A loop glutamate, gripped by hydrogen bonds from an antibody's CDR-H2, is the most distinctive residue of this site on a pentapeptide repeat-containing protein from Actinomycetes. The binder is an antibody Fv. Every structure and every effect on binding described here is computed, not measured.

Target: MIDLPGATRKSFAGLDLRHATLDRRFFKLCDFRGADLRGASLRGVSFGGCDLREADLRDTDLSYATFGPVRTHDPSFGRTDVTGALWQGAVLRGVTAEDVVGWPHEAAM

Starting Fv: VH: QVQLQESGPGLVKPSETLSLTCAVSGYSISRRVPWGWIRQPPGKGLEWIGSILSGGTTDYNPSLKSRVTISVDTSKNQFSLKLSSVTAADTAVYYCAGFLRGGTALDNWGQGTLVTVSS VL: QSVLTQPPSVSAAPGQKVTISCSGSSSDLDWDWVSWYQQLPGTAPKLLIYDANKRPSGIPDRFSGSKSGTSATLGITGLQTGDEADYYCGTRTFKGVTVFGGGTKLEIK

This is the structural model for those sequences.
């Protein structure tokens, strides 16, 4: 079982993170493009300004996760982007999504 | 063993569209890593043009964004570059490459193909 | 502009060592993501270092990378005539923009 600490400005793009345990970790300005997170435990995780475009979040437990912006000097970035992410089977109870690019209609609660 | 190969016309007239294709072998392009295009004018440095994820999500160099389209064809295991309205300044060796080590570095490059823009 | 700065050239004798610097002032650059590329005359670039200090398989350990603050350094020891090439640093911003340094020509005298 993969256990990642929180991170700032790290890249996990394209990595195989299936069944990882990332509960309550804080990720700030991290790159998760195309990351395979299927079946991961993400309870209470925080994605602040993260690039999650095309991330595979199917069958994740995202209960009480937070997706939101971080303040930057450039107002054109600092928002979490989930455009093209896969959500089928994700548990979204209590999720907070604020100012998120590409938040899907089917993931809205 | 992953291999990338550029193909396309080596000569393009000014104002026309430069069109190149990168064929990938030894790796499924449907894996969700970024695939990129880079160019190098003769005697000069490297310039990133853009990249694409297999689902069609793109990132472009802001200085080129208005003229660039990158696309992917997963059934052919290929991705492509179109650069419109070319001028002599677009003469360069064009490379395709992949970000296969977690998306931070271009770890597999094609051999490059020279495209000359000339009337 | 998010430009990485490298010296235009460096030189050394066979068997010696050199360092090549890569610096930038933009706050959206992440020095943990720096990569280094070798371009032998007439060839495509080749990855030497990724994630600031990691070597791909097949790259000898006489190539090394490091980072400090807003800069990165490529180190080459035991210089060989075959190391005569252009060397580029590169990195990625949070929003997926890839930038390269201007390149450094290594001359072996």
């Amino acid at each position: 079982m993969i256990d990642l600490p929180g991170a700032t400005r790290k890249s996990f793009a394209g990595l195989d993170l299936r069944h990882a345990t990332l509960d309550r970790r804080f990720f700030k300005l991290c790159d998760f493009r195309g990351a395979d997170l299927r079946g991961a435990s993400l309870r209470g995780v925080s994605f602040g300004g993260c690039d999650l475009r095309e991330a595979d979040l199917r069958d994740t437990d995202l209960s009480y996760a937070t997706f939101g912006p971080v303040r930057t000097h450039d107002p054109s970035f600092g928002r979490t982007d989930v455009t093209g992410a896969l959500w089928q089977g994700a548990v979204l109870r209590g999720v907070t999504a604020e100012d998120v690019v590409g938040w899907p209609h089917e993931a809205a609660m | 063993q992953v291999q990338l190969q550029e193909s396309g016309p080596g000569l393009v007239k000014p104002s026309e569209t430069l069109s190149l294709t990168c064929a990938v072998s030894g790796y499924s392009i449907s894996r969700r890593v970024p695939w990129g295009w880079i160019r190098q004018p003769p005697g000069k440095g490297l310039e990133w043009i853009g990249s694409i994820l297999s689902g069609g999500t793109t990132d472009y160099n802001p200085s080129l964004k208005s003229r660039v389209t990158i696309s992917v064809d997963t059934s052919k295991n290929q991705f492509s570059l179109k650069l419109s309205s070319v001028t002599a300044a677009d003469t360069a060796v064009y490379y395709c490459a992949g970000f296969l080590r977690g998306g931070t570095a271009l770890d597999n490059w094609g051999q490059g193909t020279l495209v000359t823009v000339s009337s | 502009q998010s430009v990485l700065t490298q010296p235009p050239s460096v030189s050394a004798a066979p068997g010696q060592k050199v360092t090549i610097s890569c610096s930038g002032s933009s706050s959206d650059l992440d020095w943990d993501w720096v990569s280094w590329y070798q371009q032998l005359p007439g060839t495509a670039p080749k990855l030497l270092i990724y994630d600031a200090n990691k070597r791909p398989s097949g790259i000898p350990d006489r190539f090394s990378g490091s980072k400090s603050g807003t800069s990165a350094t490529l180190g080459i020891t035991g210089l060989q005539t075959g190391d005569e090439a252009d060397y580029y640093c590169g990195t990625r911003t949070f929003k997926g923009v890839t930038v390269f340094g201007g390149g450094t020509k290594l001359e072996i005298k």

Numbering runs sequentially along each chain, and residues without a heavy-chain or light-chain label belong to the target. The glutamate is Glu54, held at the start by heavy-chain Gly55, Gly56 and Thr57. Nearby, heavy-chain Asp59 forms salt bridges with Arg33 and Arg53, while light-chain Trp33 lies against Arg9, Lys10 and Ser11. Each step mutates the parent sequence, meaning the best design so far, and is compared with it.

Step 1 is heavy-chain G56Y + T104Q. The glycine hydrogen-bonds to Glu54 through its backbone, and the threonine only grazes Ser11. The variant is predicted to bind far worse. It has no reliable pose from which to read contacts, but the CDR-H2 turn may need glycine's backbone freedom to wrap around Glu54.

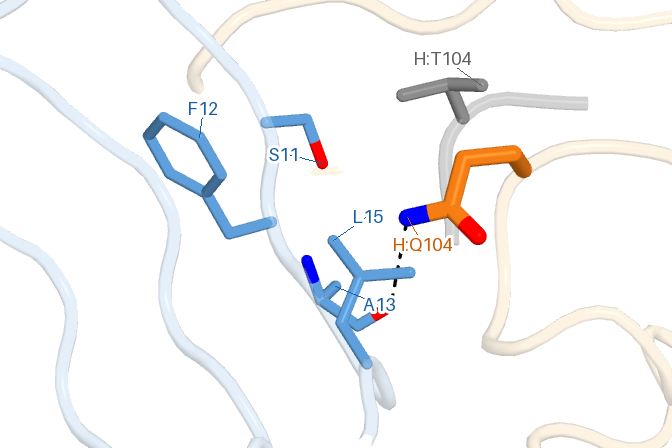
Heavy-chain T104Q is shown with the old side chain in gray, the new one in orange, and target Ser11, Phe12, Ala13 and Leu15 in blue. Here and below, any dashes link polar atoms that lie close in one sampled model; only those that persist from model to model count as bonds in the text.

Step 2, heavy-chain L53V + G102R, replaces a leucine resting against Arg33 and Glu54 and a CDR-H3 glycine whose backbone hydrogen-bonds to Ser11 and Ala13. This pair is predicted to bind much more weakly, and the complex cannot be modelled with confidence. Valine may fall short of the leucine's contacts, or arginine may crowd a close approach between backbones.

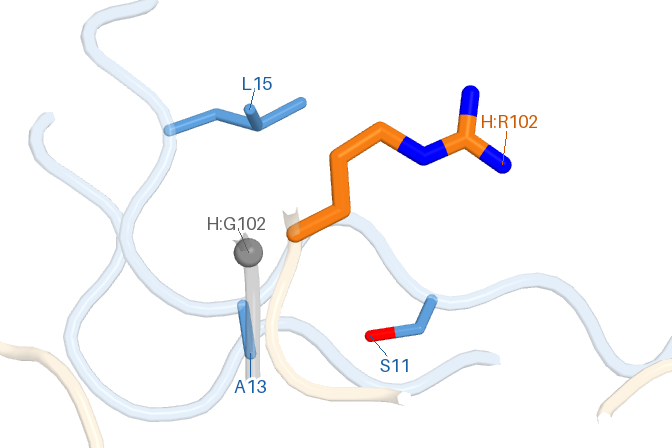
Heavy-chain G102R appears with target Ser11, Ala13 and Leu15.

Step 3 combines heavy-chain L53T + light-chain D30L, changing the same leucine and a CDR-L1 aspartate that brushes Arg9 and Lys10. The Fv is predicted to bind far worse, with no dependable placement. Threonine, like valine, is shorter than leucine and branches next to the backbone, so it may cover Arg33 and Glu54 poorly. Removing a negative charge near basic residues could also contribute.

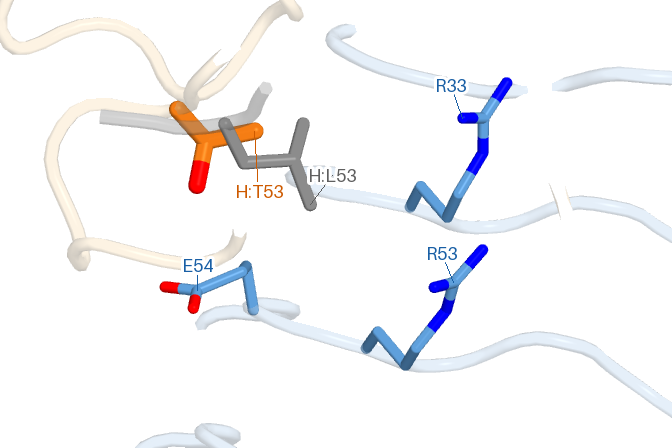
Heavy-chain L53T is drawn beside target Arg33, Arg53 and Glu54.

In step 4, heavy-chain G56H + light-chain R92Q alters the glycine bonded to Glu54 and a CDR-L3 arginine that forms a salt bridge with Asp31. The result is predicted to bind much more weakly. Its pose is uncertain, leaving both a strained CDR-H2 turn and the lost charge pair as plausible causes.

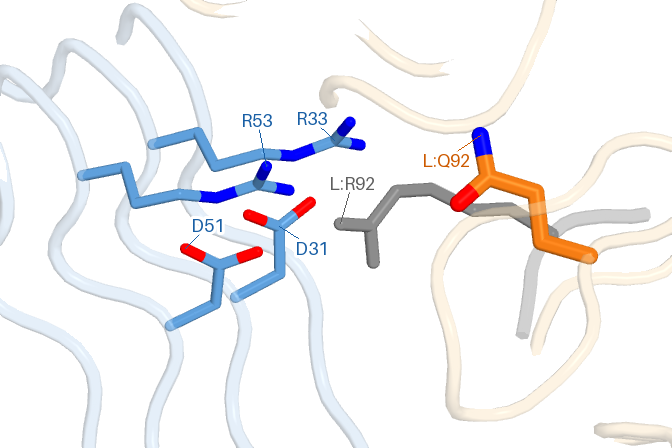
Light-chain R92Q is shown with target Asp31, Arg33, Asp51 and Arg53.

Step 5 is heavy-chain G56I + G103F. The first glycine bonds to Glu54, and the second lies at the edge of contact with Ser11, Ala13 and Arg33. This design is predicted to bind far worse and yields no trustworthy complex. Tyrosine, histidine and isoleucine at heavy-chain 56 all accompany large losses, suggesting a need for glycine, although none is tested alone.

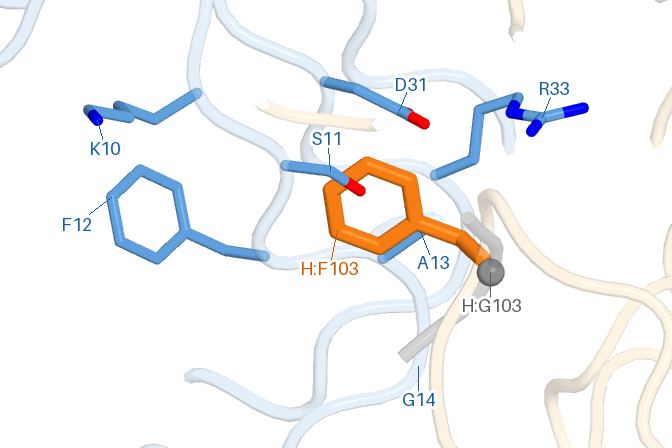
Heavy-chain G103F, laid onto the earlier design's pose, appears with target residues including Ser11, Ala13 and Arg33.

Step 6 makes heavy-chain P34A + light-chain F94Y. The proline skims Arg33, and the phenylalanine sits against Leu29 and Phe77. The variant is predicted to bind better and becomes the parent sequence. Tyrosine keeps the hydrophobic contacts and also reaches Arg9, while alanine makes no lasting contact. The backbone of heavy-chain Thr58 gains a hydrogen bond to Arg53, and heavy-chain Arg32 leaves Gly34. The tyrosine's longer reach may help, but so may relaxing CDR-H1 by removing proline.

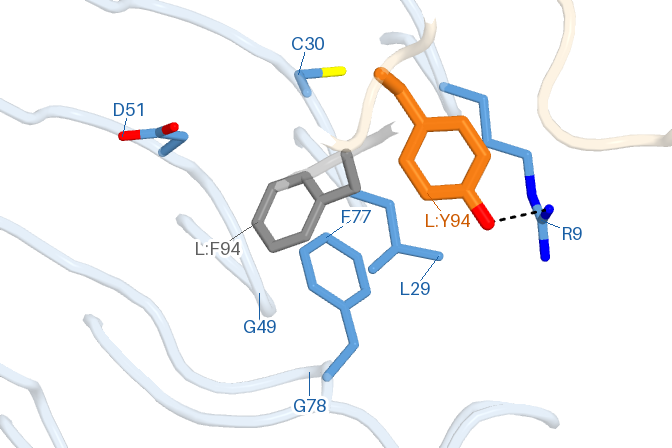
Light-chain F94Y is drawn with target residues including Arg9, Leu29 and Phe77.

Step 7, heavy-chain G55R + light-chain D28F, changes a glycine whose backbone bonds to Glu54 and an aspartate with no regular partner on the target. Predicted to bind more tightly, this design carries both mutations forward. Arginine retains the backbone bond, adds hydrogen bonds to the backbones of Glu54 and Gly84, and lies along Glu54 and Leu86. Phenylalanine settles against His73 and Asp74. The broader footprint probably outweighs the loss of the salt bridge between heavy-chain Asp59 and Arg33.

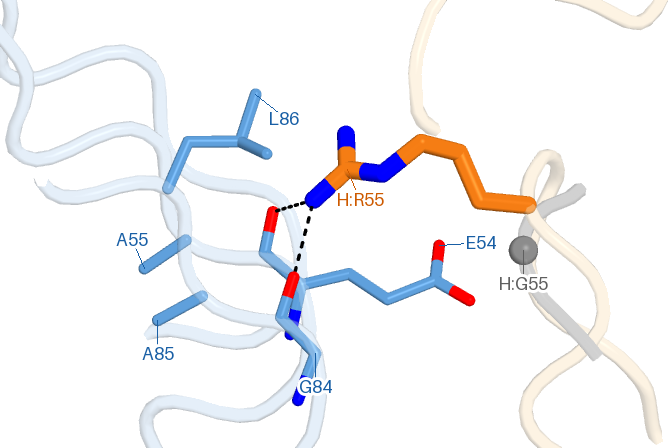
Heavy-chain G55R appears with target Glu54, Ala55, Gly84, Ala85 and Leu86.

Step 8 pairs heavy-chain G103K + light-chain W31Q. In the parent sequence this glycine's backbone now hydrogen-bonds to Arg33, whereas the tryptophan has no persistent contact. The pair is predicted to bind far worse. The pose shifts, lysine only brushes Ala13, Gly14 and Leu15, and heavy-chain Gly102 loses its backbone bond to Ala13. Glutamine finds no stable partner. A likely reading is that lysine does not fit where CDR-H3 runs close to the target.

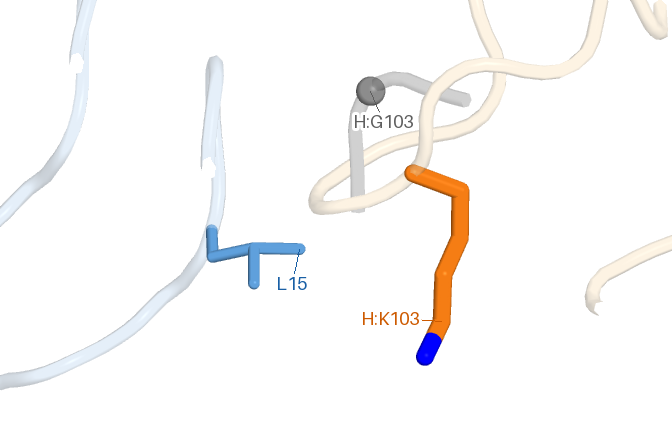
Heavy-chain G103K is shown near target Leu15, with the old binder laid onto the new pose.

Step 9 is light-chain W31Q + G96K, at positions where neither old residue consistently touches the target. The Fv is predicted to bind better and takes over as the parent sequence. Glutamine rests against Arg9, and lysine contacts Asp51 and forms a salt bridge with Asp81, although light-chain Phe28 leaves His73. The acidic patch plausibly repays the lysine's closeness to positively charged Arg53. Since the glutamine is tolerated here, heavy-chain G103K looks the likelier cause of the loss in step 8.

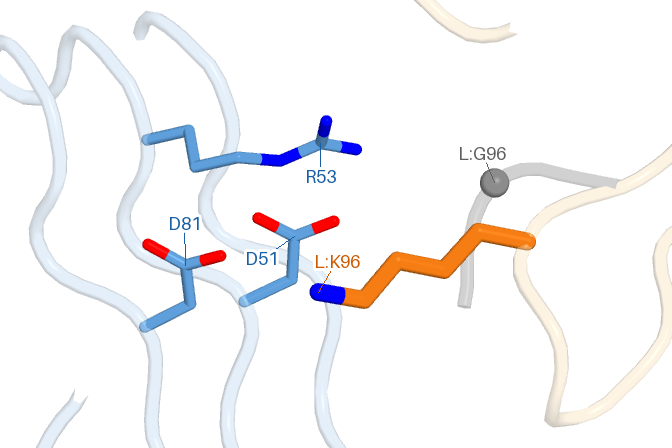
Light-chain G96K is drawn beside target Asp51, Arg53 and Asp81.

In step 10, heavy-chain R101Y + light-chain Q31R replaces an arginine hydrogen-bonded to the Gly14 backbone and the glutamine lying against Arg9. This variant is predicted to bind more weakly. Tyrosine bonds to the backbones of Gly14 and Asp16 and contacts Gly14 and Leu15, which does not explain a loss. The new arginine scarcely reaches Arg9, perhaps because their like charges repel.

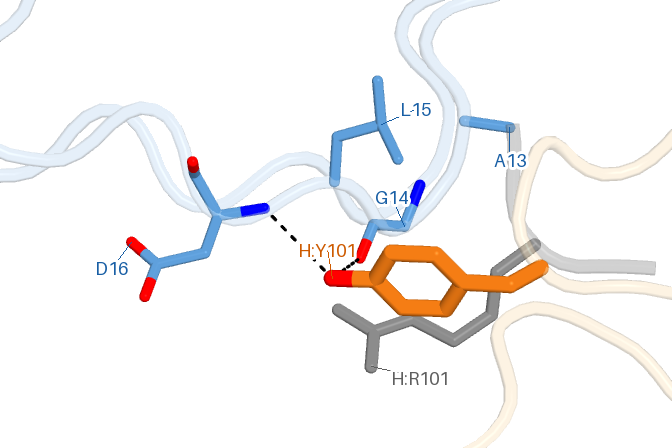
Heavy-chain R101Y appears with target Ala13, Gly14, Leu15 and Asp16.

Step 11, heavy-chain S54M + R55N, changes neighbours whose backbones both bond to Glu54, with the arginine also engaging Gly84 and Leu86. The design is predicted to bind far worse, and no convincing pose emerges. Asparagine probably cannot span the arginine's contacts, and methionine may disturb the turn around Glu54.

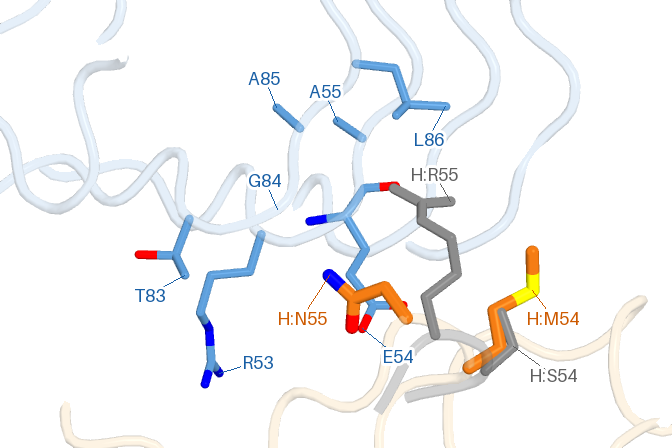
Heavy-chain S54M + R55N, laid onto the earlier design's pose, is shown with target residues including Glu54, Gly84 and Leu86.

Step 12 is heavy-chain D59Y + light-chain K96G. The aspartate pairs with Arg53, while the lysine pairs with Asp81 and touches Asp51. The resulting Fv is predicted to bind much more weakly. Tyrosine lies against Arg33, Asp51 and Arg53 and hydrogen-bonds to Asp51 and Arg53, but glycine holds no contact, and light-chain Lys95 loses its salt bridge to Asp74. Neutral contacts seem a poor exchange for charge pairing on this surface.

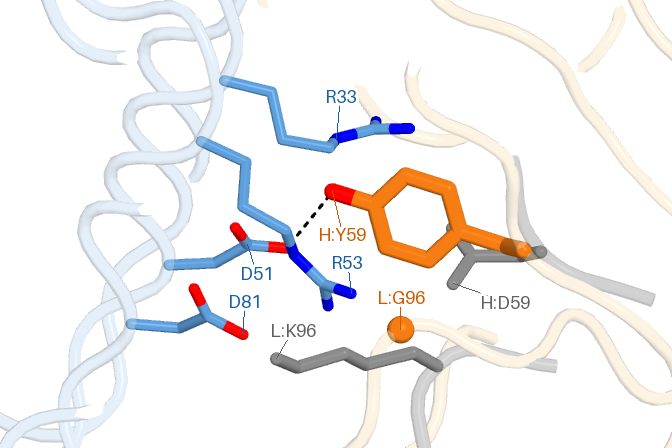
Heavy-chain D59Y + light-chain K96G is drawn with target Arg33, Asp51, Arg53 and Asp81.

Step 13 makes heavy-chain G102I + light-chain K95L. The glycine bonds backbone to backbone with Ala13, and the lysine lies against Phe77 and forms a salt bridge with Asp74. This combination is predicted to bind far worse. Isoleucine touches Leu15 but lacks the Ala13 bond, and leucine keeps no hold on the target. Salt bridges regained at Arg33 and Asp31 apparently do not compensate. As in step 2, a side chain at heavy-chain 102 may obstruct backbone pairing, though the lost lysine could matter as much.

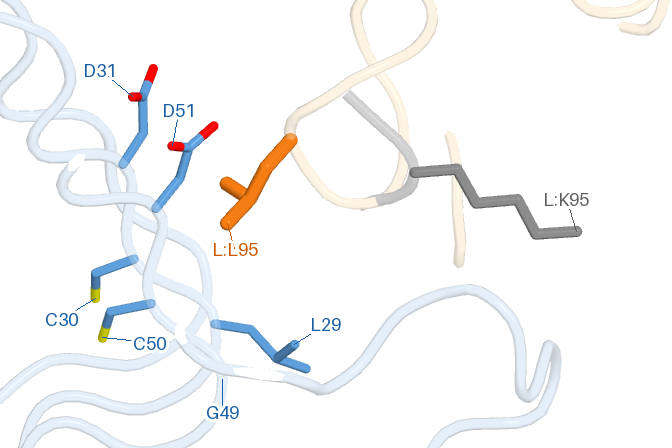
Light-chain K95L appears with target residues including Leu29, Asp31 and Asp51, with the old binder laid onto the new pose.

In step 14, heavy-chain L53P + R101M replaces the leucine, now against Arg33, Arg53 and Glu54, and the arginine bonded to Gly14. The variant is predicted to bind much more weakly and cannot be placed reliably. Proline may distort CDR-H2 and, like valine and threonine, lacks leucine's reach. Methionine's side chain cannot donate the arginine's hydrogen bond.

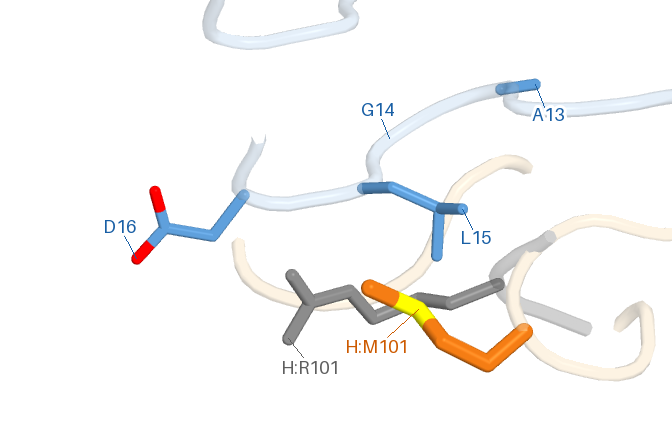
Heavy-chain R101M is shown beside target Ala13, Gly14, Leu15 and Asp16.

Step 15 combines heavy-chain T58W + light-chain Y94S. The threonine grazes Arg53, and the tyrosine by now only skims Arg9, His73 and Phe77. The pair is predicted to bind far worse. Tryptophan finds no lasting contact and serine touches Phe77, while heavy-chain Thr57 parts from Arg53 and heavy-chain Val33 from Gly14. These modest changes do not readily explain so large a loss.

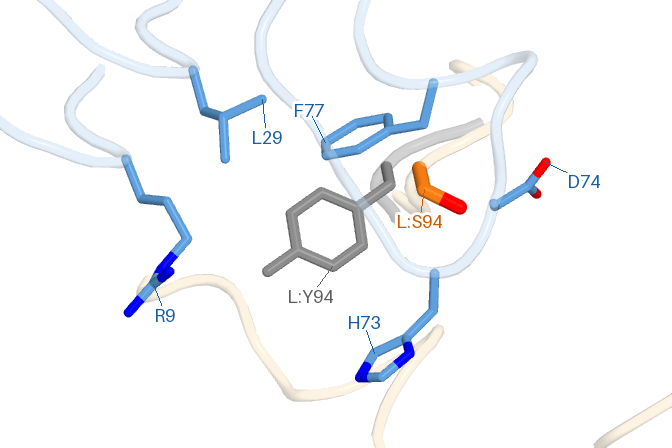
Light-chain Y94S is drawn with target Arg9, Leu29, His73, Asp74 and Phe77.

The best design overall comes from step 9 and carries heavy-chain P34A + G55R with light-chain D28F + W31Q + F94Y + G96K. It is predicted to bind far better than the starting Fv, and its interface is modelled with confidence.

Final Fv: VH: QVQLQESGPGLVKPSETLSLTCAVSGYSISRRVAWGWIRQPPGKGLEWIGSILSRGTTDYNPSLKSRVTISVDTSKNQFSLKLSSVTAADTAVYYCAGFLRGGTALDNWGQGTLVTVSS VL: QSVLTQPPSVSAAPGQKVTISCSGSSSFLDQDWVSWYQQLPGTAPKLLIYDANKRPSGIPDRFSGSKSGTSATLGITGLQTGDEADYYCGTRTYKKVTVFGGGTKLEIK

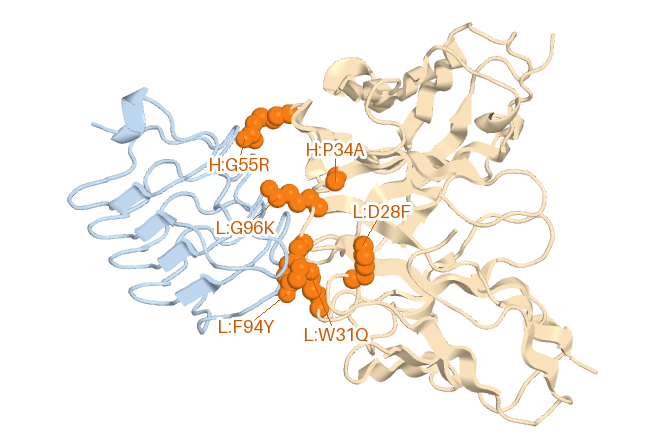
The whole final complex is shown with the target in pale blue, the binder in pale orange, and the side chains that differ from the start as orange spheres.

For this target, the predictions favor a CDR-H2 turn whose backbone surrounds Glu54 from heavy-chain Ser54 through Thr57, with leucine at heavy-chain 53, a long hydrogen-bonding arginine at 55 and glycine at 56. They also favor a CDR-H3 that lies close to the target, where heavy-chain Arg101 bonds to the Gly14 backbone and heavy-chain Gly102 and Gly103 leave room for backbone pairing with Ala13. Opposite charges appear to secure the rest, with heavy-chain Asp59 facing Arg53 and light-chain Arg92, Lys95 and Lys96 facing Asp51, Asp74 and Asp81, respectively. Around Arg9, the preferred arrangement is aromatic light-chain Trp33 with neutral light-chain Gln31, and probably an aromatic ring at light-chain 94.

Because the mutations come in pairs, each single-position preference remains an inference. With that caution, the predictions argue against adding bulk at heavy-chain 54, 56, 58, 102 or 103, shortening heavy-chain Leu53 or Arg55, placing a positive charge at light-chain 31 beside Arg9, and trading the salt bridges to Arg53, Asp74 and Asp81 for neutral contacts.